# Refining a nanobody against a DUF2442 protein

The target was a bacterial DUF2442 domain-containing protein, possibly a single domain of a longer chain. Its binding site spanned strands, a short helix and neighbouring loops.

Target sequence: MLQPKVTAVKPLPDYKLLLDFETGEKKIFDVGPYIQGDWYGKLRDISVFHTVHIAGHTVAWADGQDIAPHELYDDSVPAS

Starting nanobody: QVQLQESGGGLVQAGGSLRLSCAASGSLSNYLALGWYRQAPGKQRELVAAILSDGRLLYANSVKGRFTISRDNAANTVYLQMNSLKPEDTAVYYCNVILYESEYTSYAYWGQGTQVTVSS

The predicted pose of the binder on its target:
Amino acid sequence: MLQPKVTAVKPLPDYKLLLDFETGEKKIFDVGPYIQGDWYGKLRDISVFHTVHIAGHTVAWADGQDIAPHELYDDSVPAS
Amino acid sequence: QVQLQESGGGLVQAGGSLRLSCAASGSLSNYLALGWYRQAPGKQRELVAAILSDGRLLYANSVKGRFTISRDNAANTVYLQMNSLKPEDTAVYYCNVILYESEYTSYAYWGQGTQVTVSS
């Protein structure tokens, strides 16, 4: 099953992301659980975290990390 | 909207040097990151070097001490100086810019790539 496409992303405090999806949904995704180890741990640096951007059907950071599209949608919670 | 054009790639012997250039055809004033990525056949694209908006530089561990990223604001151009090249550096090199474009949304822009081939 294809998940809805993310269309906008904003970094929030505490390593969270505000996401807009093509469905009109606004959802909050918690990146915190991902920020471990050498690769994703680089996102703990707030200057790197703030480079988050739309990348196809997901989001990515300048250092190259991304989130699986299905995790981005399925594991985020409604913002309202 | 910005368009990016890479140049400076080519064939070089191991130990040699190349300088890549990336000319931008739009404003970079709202950038979050300017950088170079590379992709070898059959491998995932990886970050090589980036300049963050706060002036900090990022380098892949495999290129530290050999590659230098720099920028010329007047020429609207980003450079990658590549020294002590190794066969492992063979890849297509892509210029990348991350711009803040809407109220709270950022997008990445990519060039078409330039081939770097390092012969042993």
């Amino acid at each position: 099953m294809l998940q809805p496409k993310v269309t906008a992303v904003k970094p929030l405090p505490d390593y969270k992301l505000l996401l807009d999806f093509e469905t009109g949904e606004k959802k909050i995704f918690d990146v915190g659980p991902y920020i471990q180890g050498d690769w994703y741990g680089k996102l703990r640096d707030i200057s790197v975290f703030h480079t988050v951007h739309i990348a196809g059907h997901t989001v990515a950071w300048a250092d190259g990390q991304d989130i699986a599209p299905h995790e981005l949608y399925d594991d985020s919670v409604p913002a309202s | 909207q910005v368009q990016l054009q890479e140049s400076g790639g080519g064939l070089v012997q191991a130990g040699g040097s190349l300088r890549l250039s990336c000319a931008a055809s739009g404003s970079l004033s709202n950038y979050l990151a300017l950088g170079w990525y590379r992709q070898a056949p059959g491998k995932q694209r990886e970050l090589v070097a980036a300049i963050l908006s706060d002036g900090r530089l990022l380098y892949a561990n495999s290129v530290k001490g050999r590659f230098t990223i720099s920028r010329d604001n007047a020429a609207n151009t980003v450079y990658l100086q590549m020294n002590s090249l190794k066969p492992e550096d063979t890849a297509v090199y892509y210029c990348n810019v991350i711009l803040y474009e809407s109220e709270y949304t950022s997008y990445a822009y990519w060039g078409q790539g330039t081939q770097v081939t390092v012969s042993s």

All structures and binding effects described here were computed, not measured in a laboratory. Numbering runs sequentially along each chain rather than following an antibody scheme.

Initially, the binder's CDR3 lay against the target's strands, CDR1 and CDR2 met the helical region, and the framework touched the loop holding target Ala62 and Asp63. Each step mutated the working design, meaning the best so far, and was compared with it. Mutations were carried forward only where stated.

## Step 1: L58F

Binder Leu58, in CDR2, grazed target Asp63. The L58F variant's predicted affinity for the target decreased. No reliable binding pose emerged, perhaps because the rigid aromatic ring was too bulky for this edge of the interface.

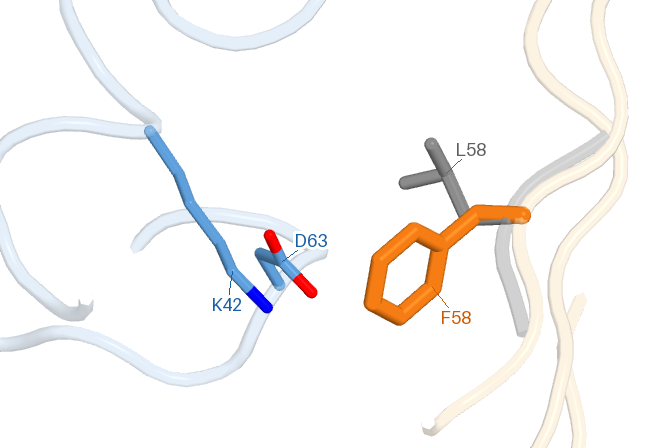
L58F overlaid on the earlier pose near target Lys42 and Asp63, with the old side chain gray, the new one orange and target residues blue. Each close-up shows one of several predicted models, with close polar atoms joined by dashes; the text goes by what most predictions agree on, which may be fewer bonds.

## Step 2: L32R/L58Q

Binder Leu32, in CDR1, rested on target Thr51, while binder Leu58 brushed target Asp63. Following L32R/L58Q, the modelled complex showed impaired binding. The nanobody's placement became uncertain. Both mutations traded hydrophobic side chains for polar ones, which may have cost packing, but their effects could not be separated.

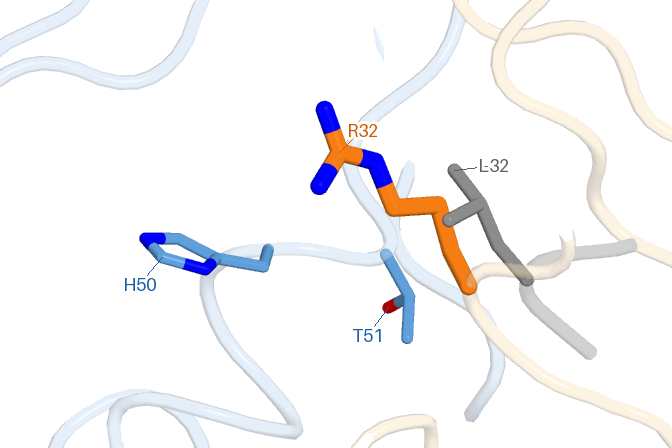
L32R beside target His50 and Thr51.

## Step 3: R56N

Binder Arg56, in CDR2, formed a salt bridge with target Asp45. The affinity prediction for R56N was a decline from the working design. No dependable pose was found. Asparagine, being short and neutral, probably could not replace the charge pairing.

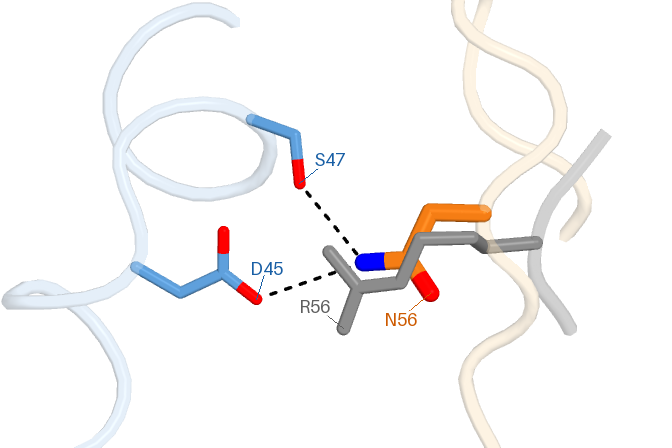
R56N with target Asp45 and Ser47.

## Step 4: Y107V

Binder Tyr107, in CDR3, lay against target Ile54. The Y107V variant's computed affinity fell. Its binding geometry was unresolved, but valine plausibly lacked the reach and broad face with which tyrosine covered this hydrophobic strand residue.

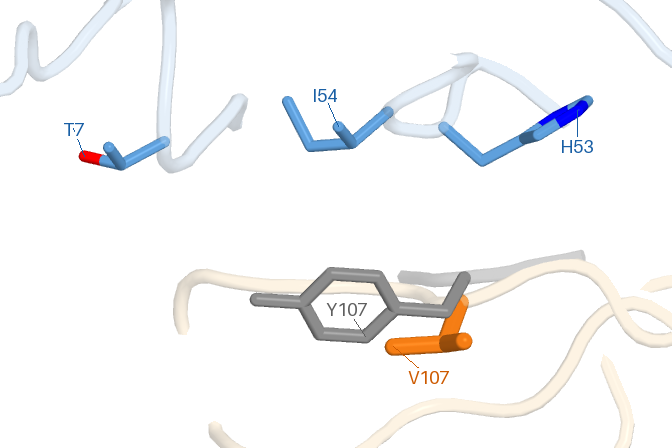
Y107V with target Thr7, His53 and Ile54.

## Step 5: D54N

Binder Asp54, in CDR2, hydrogen-bonded to target Ser47. Following D54N, predicted binding was essentially unchanged, and the working design kept aspartate. Asparagine only skimmed that serine, suggesting that neither the negative charge nor this hydrogen bond was critical.

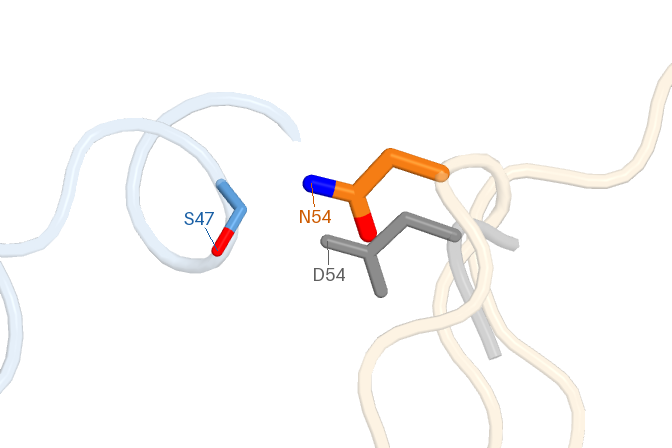
D54N beside target Ser47.

## Step 6: Y104K

Binder Tyr104, in CDR3, leaned on target Ala8 and Lys10. The affinity prediction for Y104K showed no real departure from the working design, so tyrosine stayed. Lysine made only glancing contact with target Ala8, Val9, Lys10 and Asp20, so the ring's packing appeared dispensable at this stage.

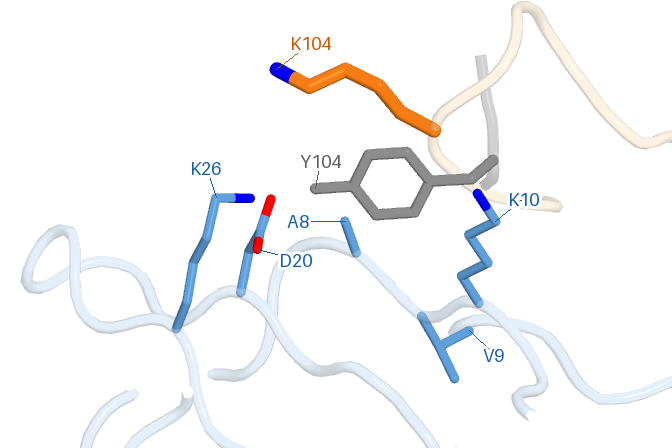
Y104K among target Ala8, Val9, Lys10, Asp20 and Lys26.

## Step 7: T105V

Binder Thr105, in CDR3, sat against target Ala8. The T105V variant's predicted affinity increased, and it became the working design.

Valine kept that contact while the interface adjusted elsewhere. Binder Tyr104 gained a backbone-to-backbone hydrogen bond with target Val9, and binder Arg56 and Leu58 settled against target Ser47 and Val48, respectively. Binder Ala108 lost its contact with target His53. Swapping a hydroxyl for a methyl preserved the branched shape, and probably suited the nonpolar alanine while helping CDR3 lie along the strand.

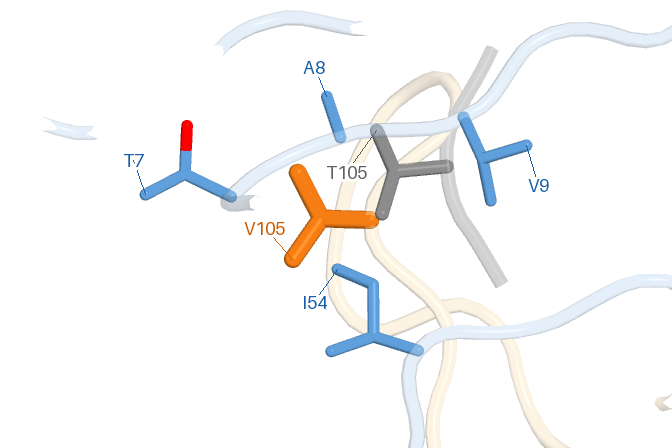
T105V with target Thr7, Ala8, Val9 and Ile54.

## Step 8: Y107I

Isoleucine replaced binder Tyr107, which covered target Ile54. Following Y107I, the modelled complex showed severely impaired binding. No trustworthy pose remained. Together with Y107V, this suggested that hydrophobicity alone was insufficient, and that a side chain branching near the backbone was a poor substitute for the flat ring.

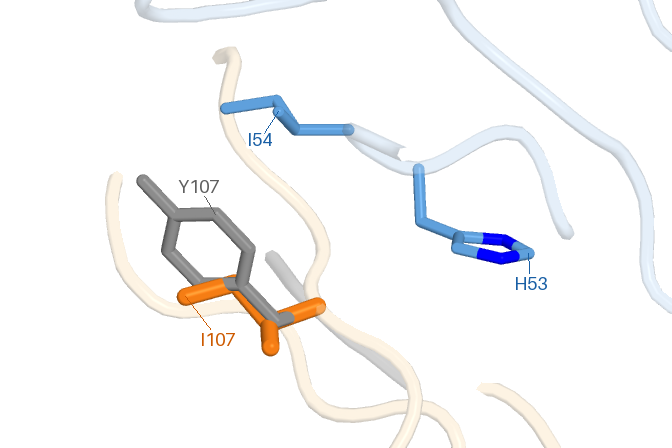
Y107I overlaid on the earlier pose, with target His53 and Ile54.

## Step 9: S106H

Binder Ser106, in CDR3, nestled against target His53 and shared a backbone hydrogen bond with target Ile54. The affinity prediction for S106H was a steep decline from the working design. The nanobody could not be placed reliably. With the two backbones so close, there was probably little room for an imidazole ring.

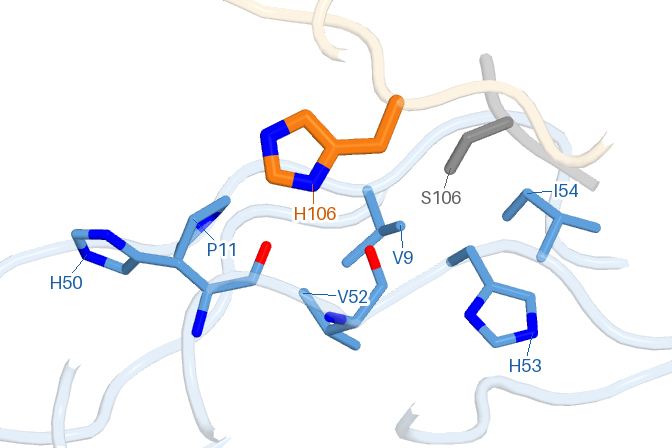
S106H among target Val9, Pro11, His50, Val52, His53 and Ile54.

## Step 10: R56L/S106Y

Binder Arg56 paired with target Asp45 and by now also touched and hydrogen-bonded to target Ser47. Binder Ser106 met target His53 and Ile54. The R56L/S106Y variant's computed affinity dropped sharply. Its pose was uncertain. Lost charge pairing and crowding beside the strand both fitted the earlier single mutations, and either could have contributed.

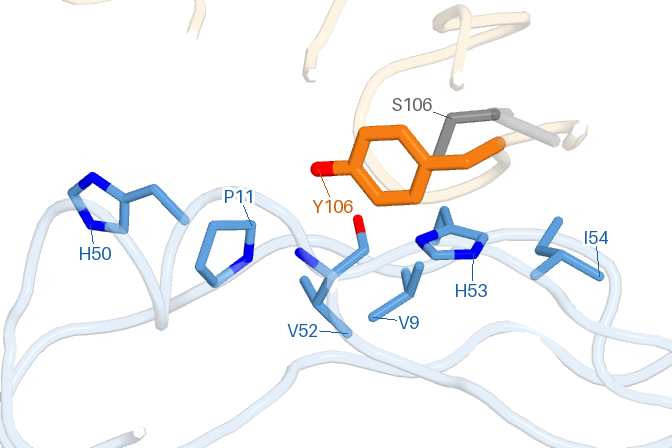
S106Y overlaid on the earlier pose, with target Val9, Pro11, His50, Val52, His53 and Ile54.

## Step 11: L32S/I98Y

Binder Leu32 now only brushed target His50, Thr51 and Val52, while binder Ile98, in CDR3, fitted against target His53 and Ala62. Following L32S/I98Y, predicted binding was much weaker. No convincing arrangement emerged. Tyrosine may have overfilled isoleucine's space, although serine also removed hydrophobic surface from CDR1.

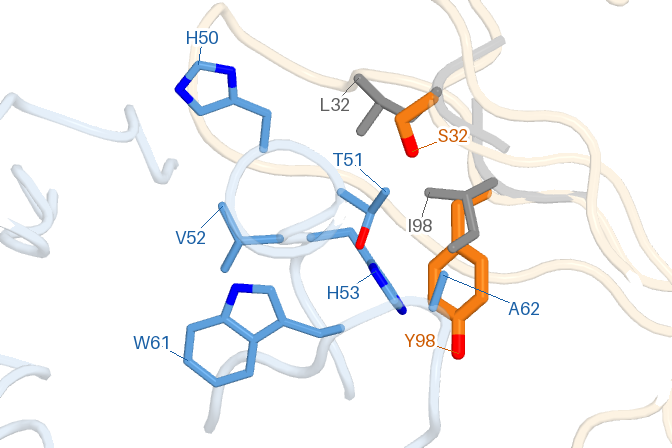
L32S/I98Y overlaid on the earlier pose, with target His50 through His53, Trp61 and Ala62.

## Step 12: S106A

Alanine replaced binder Ser106, which contacted target His53 and the backbone of target Ile54. The affinity prediction for S106A was an improvement, and the mutation joined T105V in the working design.

Alanine retained both the packing and the backbone hydrogen bond, so the contacts alone did not explain the gain. It may have fitted the tight space while avoiding the cost of stripping water from a hydroxyl.

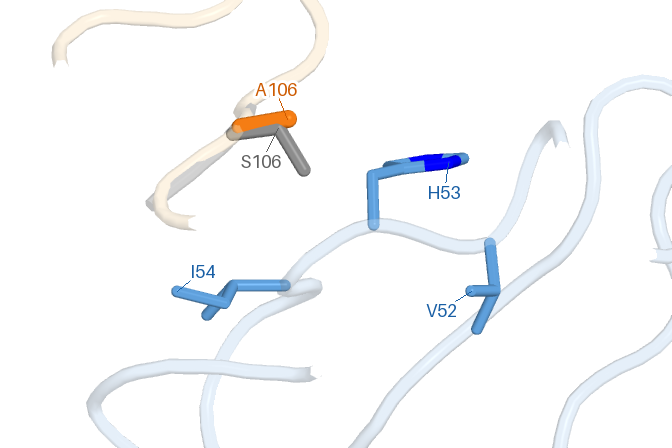
S106A with target Val52, His53 and Ile54.

## Step 13: Y100E/E103P

Binder Tyr100 and Glu103, both in CDR3, had no consistent contact with the target. The Y100E/E103P variant's predicted affinity rose, and both mutations entered the working design.

Neither new residue engaged the target steadily, and binder Val105 loosened from target Ala8, leaving the gain unexplained by contacts. Proline restricts backbone motion and might have steadied the loop, while glutamate might have suited an exposed position. Neither was tested alone.

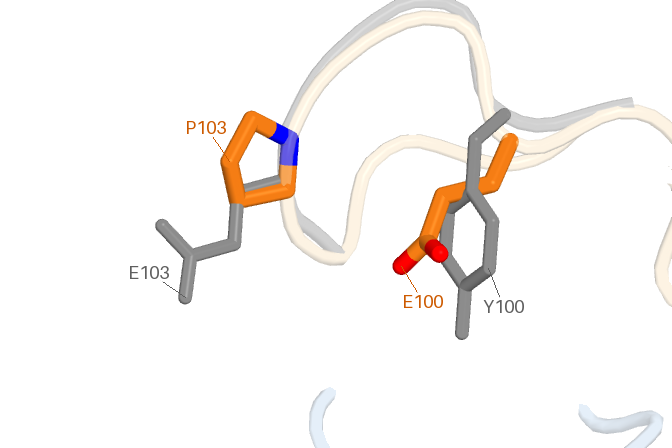
Y100E/E103P, with no target residue near enough to be drawn.

## Step 14: L58I/I98N

Binder Leu58 rested on target Val48, and binder Ile98 on target His53 and Ala62. Following L58I/I98N, the modelled complex showed greatly impaired binding. It had no well-defined pose. Shifted branching in CDR2, a polar amide at a packing position in CDR3, or both may have spoiled the fit.

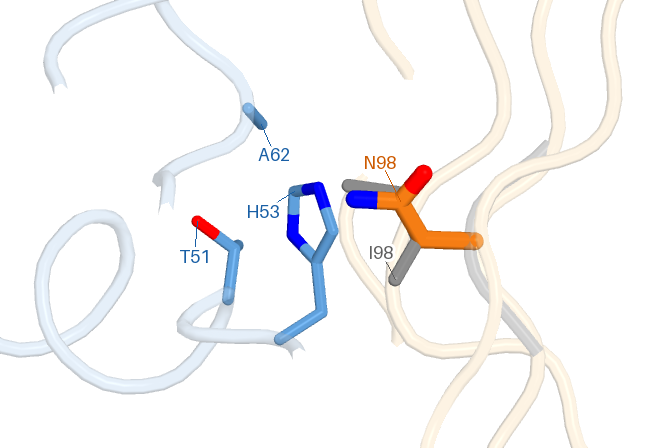
I98N overlaid on the earlier pose, with target Thr51, His53 and Ala62.

## Step 15: I98L

Binder Ile98, lying against target His53 and Ala62, was exchanged for its isomer. The affinity prediction for I98L was a large decline from the working design. Leucine touched the same residues, so the contacts did not account for the loss. The position may depend on isoleucine's exact shape, which would also fit the tyrosine and asparagine variants.

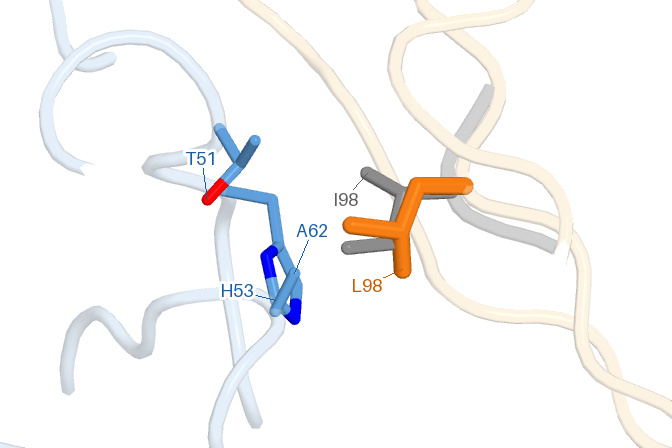
I98L with target Thr51, His53 and Ala62.

## Step 16: L52I/V105F

Binder Leu52, in CDR2, pressed against target Ser47, while binder Val105 lightly touched target Thr7, Ala8 and Ile54. The L52I/V105F variant's computed affinity decreased greatly. No credible pose was obtained. Altered branching beside the helix or a bulky ring beside the strands could have been responsible.

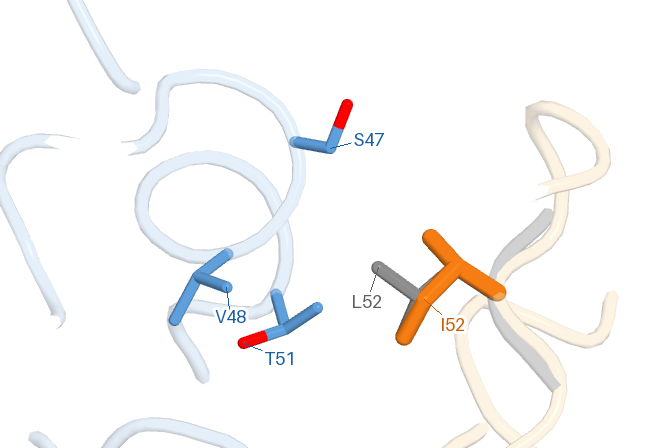
L52I overlaid on the earlier pose, with target Ser47, Val48 and Thr51.

## Step 17: R56S

Binder Arg56 held target Asp45 through a salt bridge, and target Ser47 through packing and a hydrogen bond. Following R56S, predicted binding was far weaker. The nanobody adopted a different pose, in which the new serine made no lasting target contact. As with R56N, this suggested that the long, positive side chain anchored CDR2.

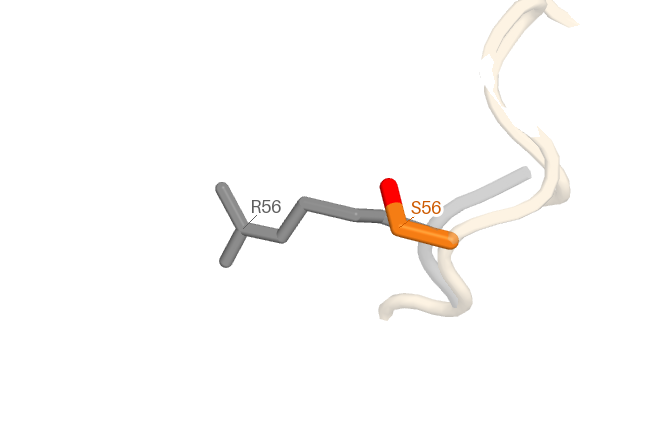
R56S with the old binder overlaid on the new pose and no target residue near enough to be drawn.

## Step 18: L52A/Y104S

Binder Leu52 touched target Ser47, while binder Tyr104 lay on target Lys10 and shared a backbone hydrogen bond with target Val9. The affinity prediction for L52A/Y104S fell far below the working design. The pose could not be established. Shrinking both side chains probably removed packing, and since lysine had earlier been tolerated in place of the tyrosine, the lost ring could not be singled out.

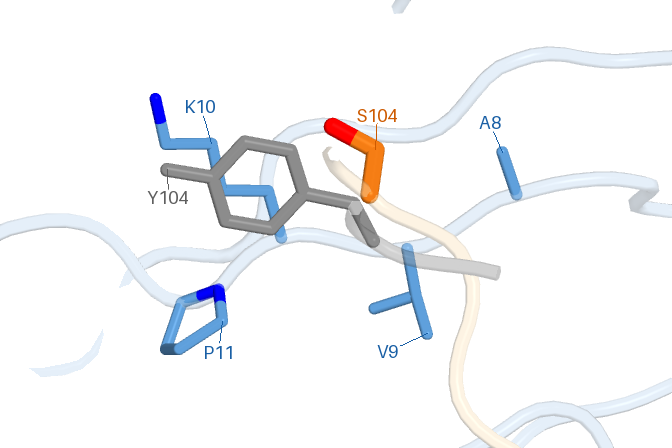
Y104S with target Ala8, Val9, Lys10 and Pro11.

## What the predictions favored

The best design carried Y100E/E103P/T105V/S106A. It was predicted to bind far better than the starting nanobody, with a confidently modelled interface.

Final sequence: QVQLQESGGGLVQAGGSLRLSCAASGSLSNYLALGWYRQAPGKQRELVAAILSDGRLLYANSVKGRFTISRDNAANTVYLQMNSLKPEDTAVYYCNVILEESPYVAYAYWGQGTQVTVSS

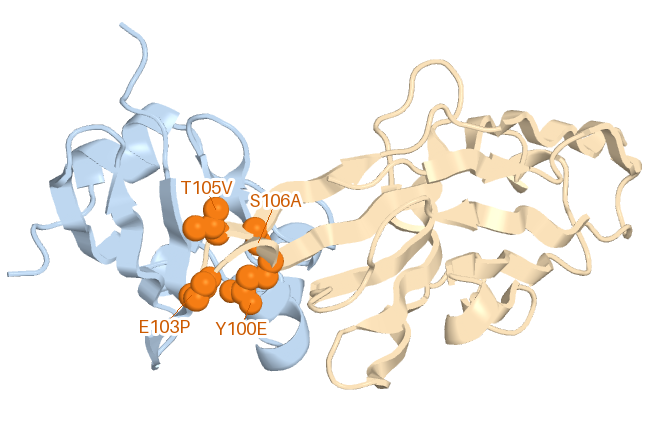
The final complex, with the target pale blue, the binder pale orange and the mutated side chains as orange spheres.

Along the target's strands, the predictions favored a close-fitting CDR3, with backbone hydrogen bonds from binder Tyr104 to target Val9 and from binder Ala106 to target Ile54. The preferred binder side chains were isoleucine at 98, valine at 105, a small nonpolar residue at 106 and tyrosine's ring at 107. Binder Glu100 and Pro103 helped as a pair without steady target contact.

Around the helix, they favored a long, positive side chain, binder Arg56, reaching target Asp45 and Ser47. Binder Leu32, Leu52 and Leu58 supplied packing, though only Leu58 was mutated alone. The framework contacts, binder Tyr37 with target Ala62 and binder Leu47 with target Asp63, went untested.

On the binder, D54N and Y104K were tolerated when tried. The predictions argued against rings at 58 or 106, short neutral residues at 56, valine or isoleucine at 107, and even the conservative change to leucine at 98.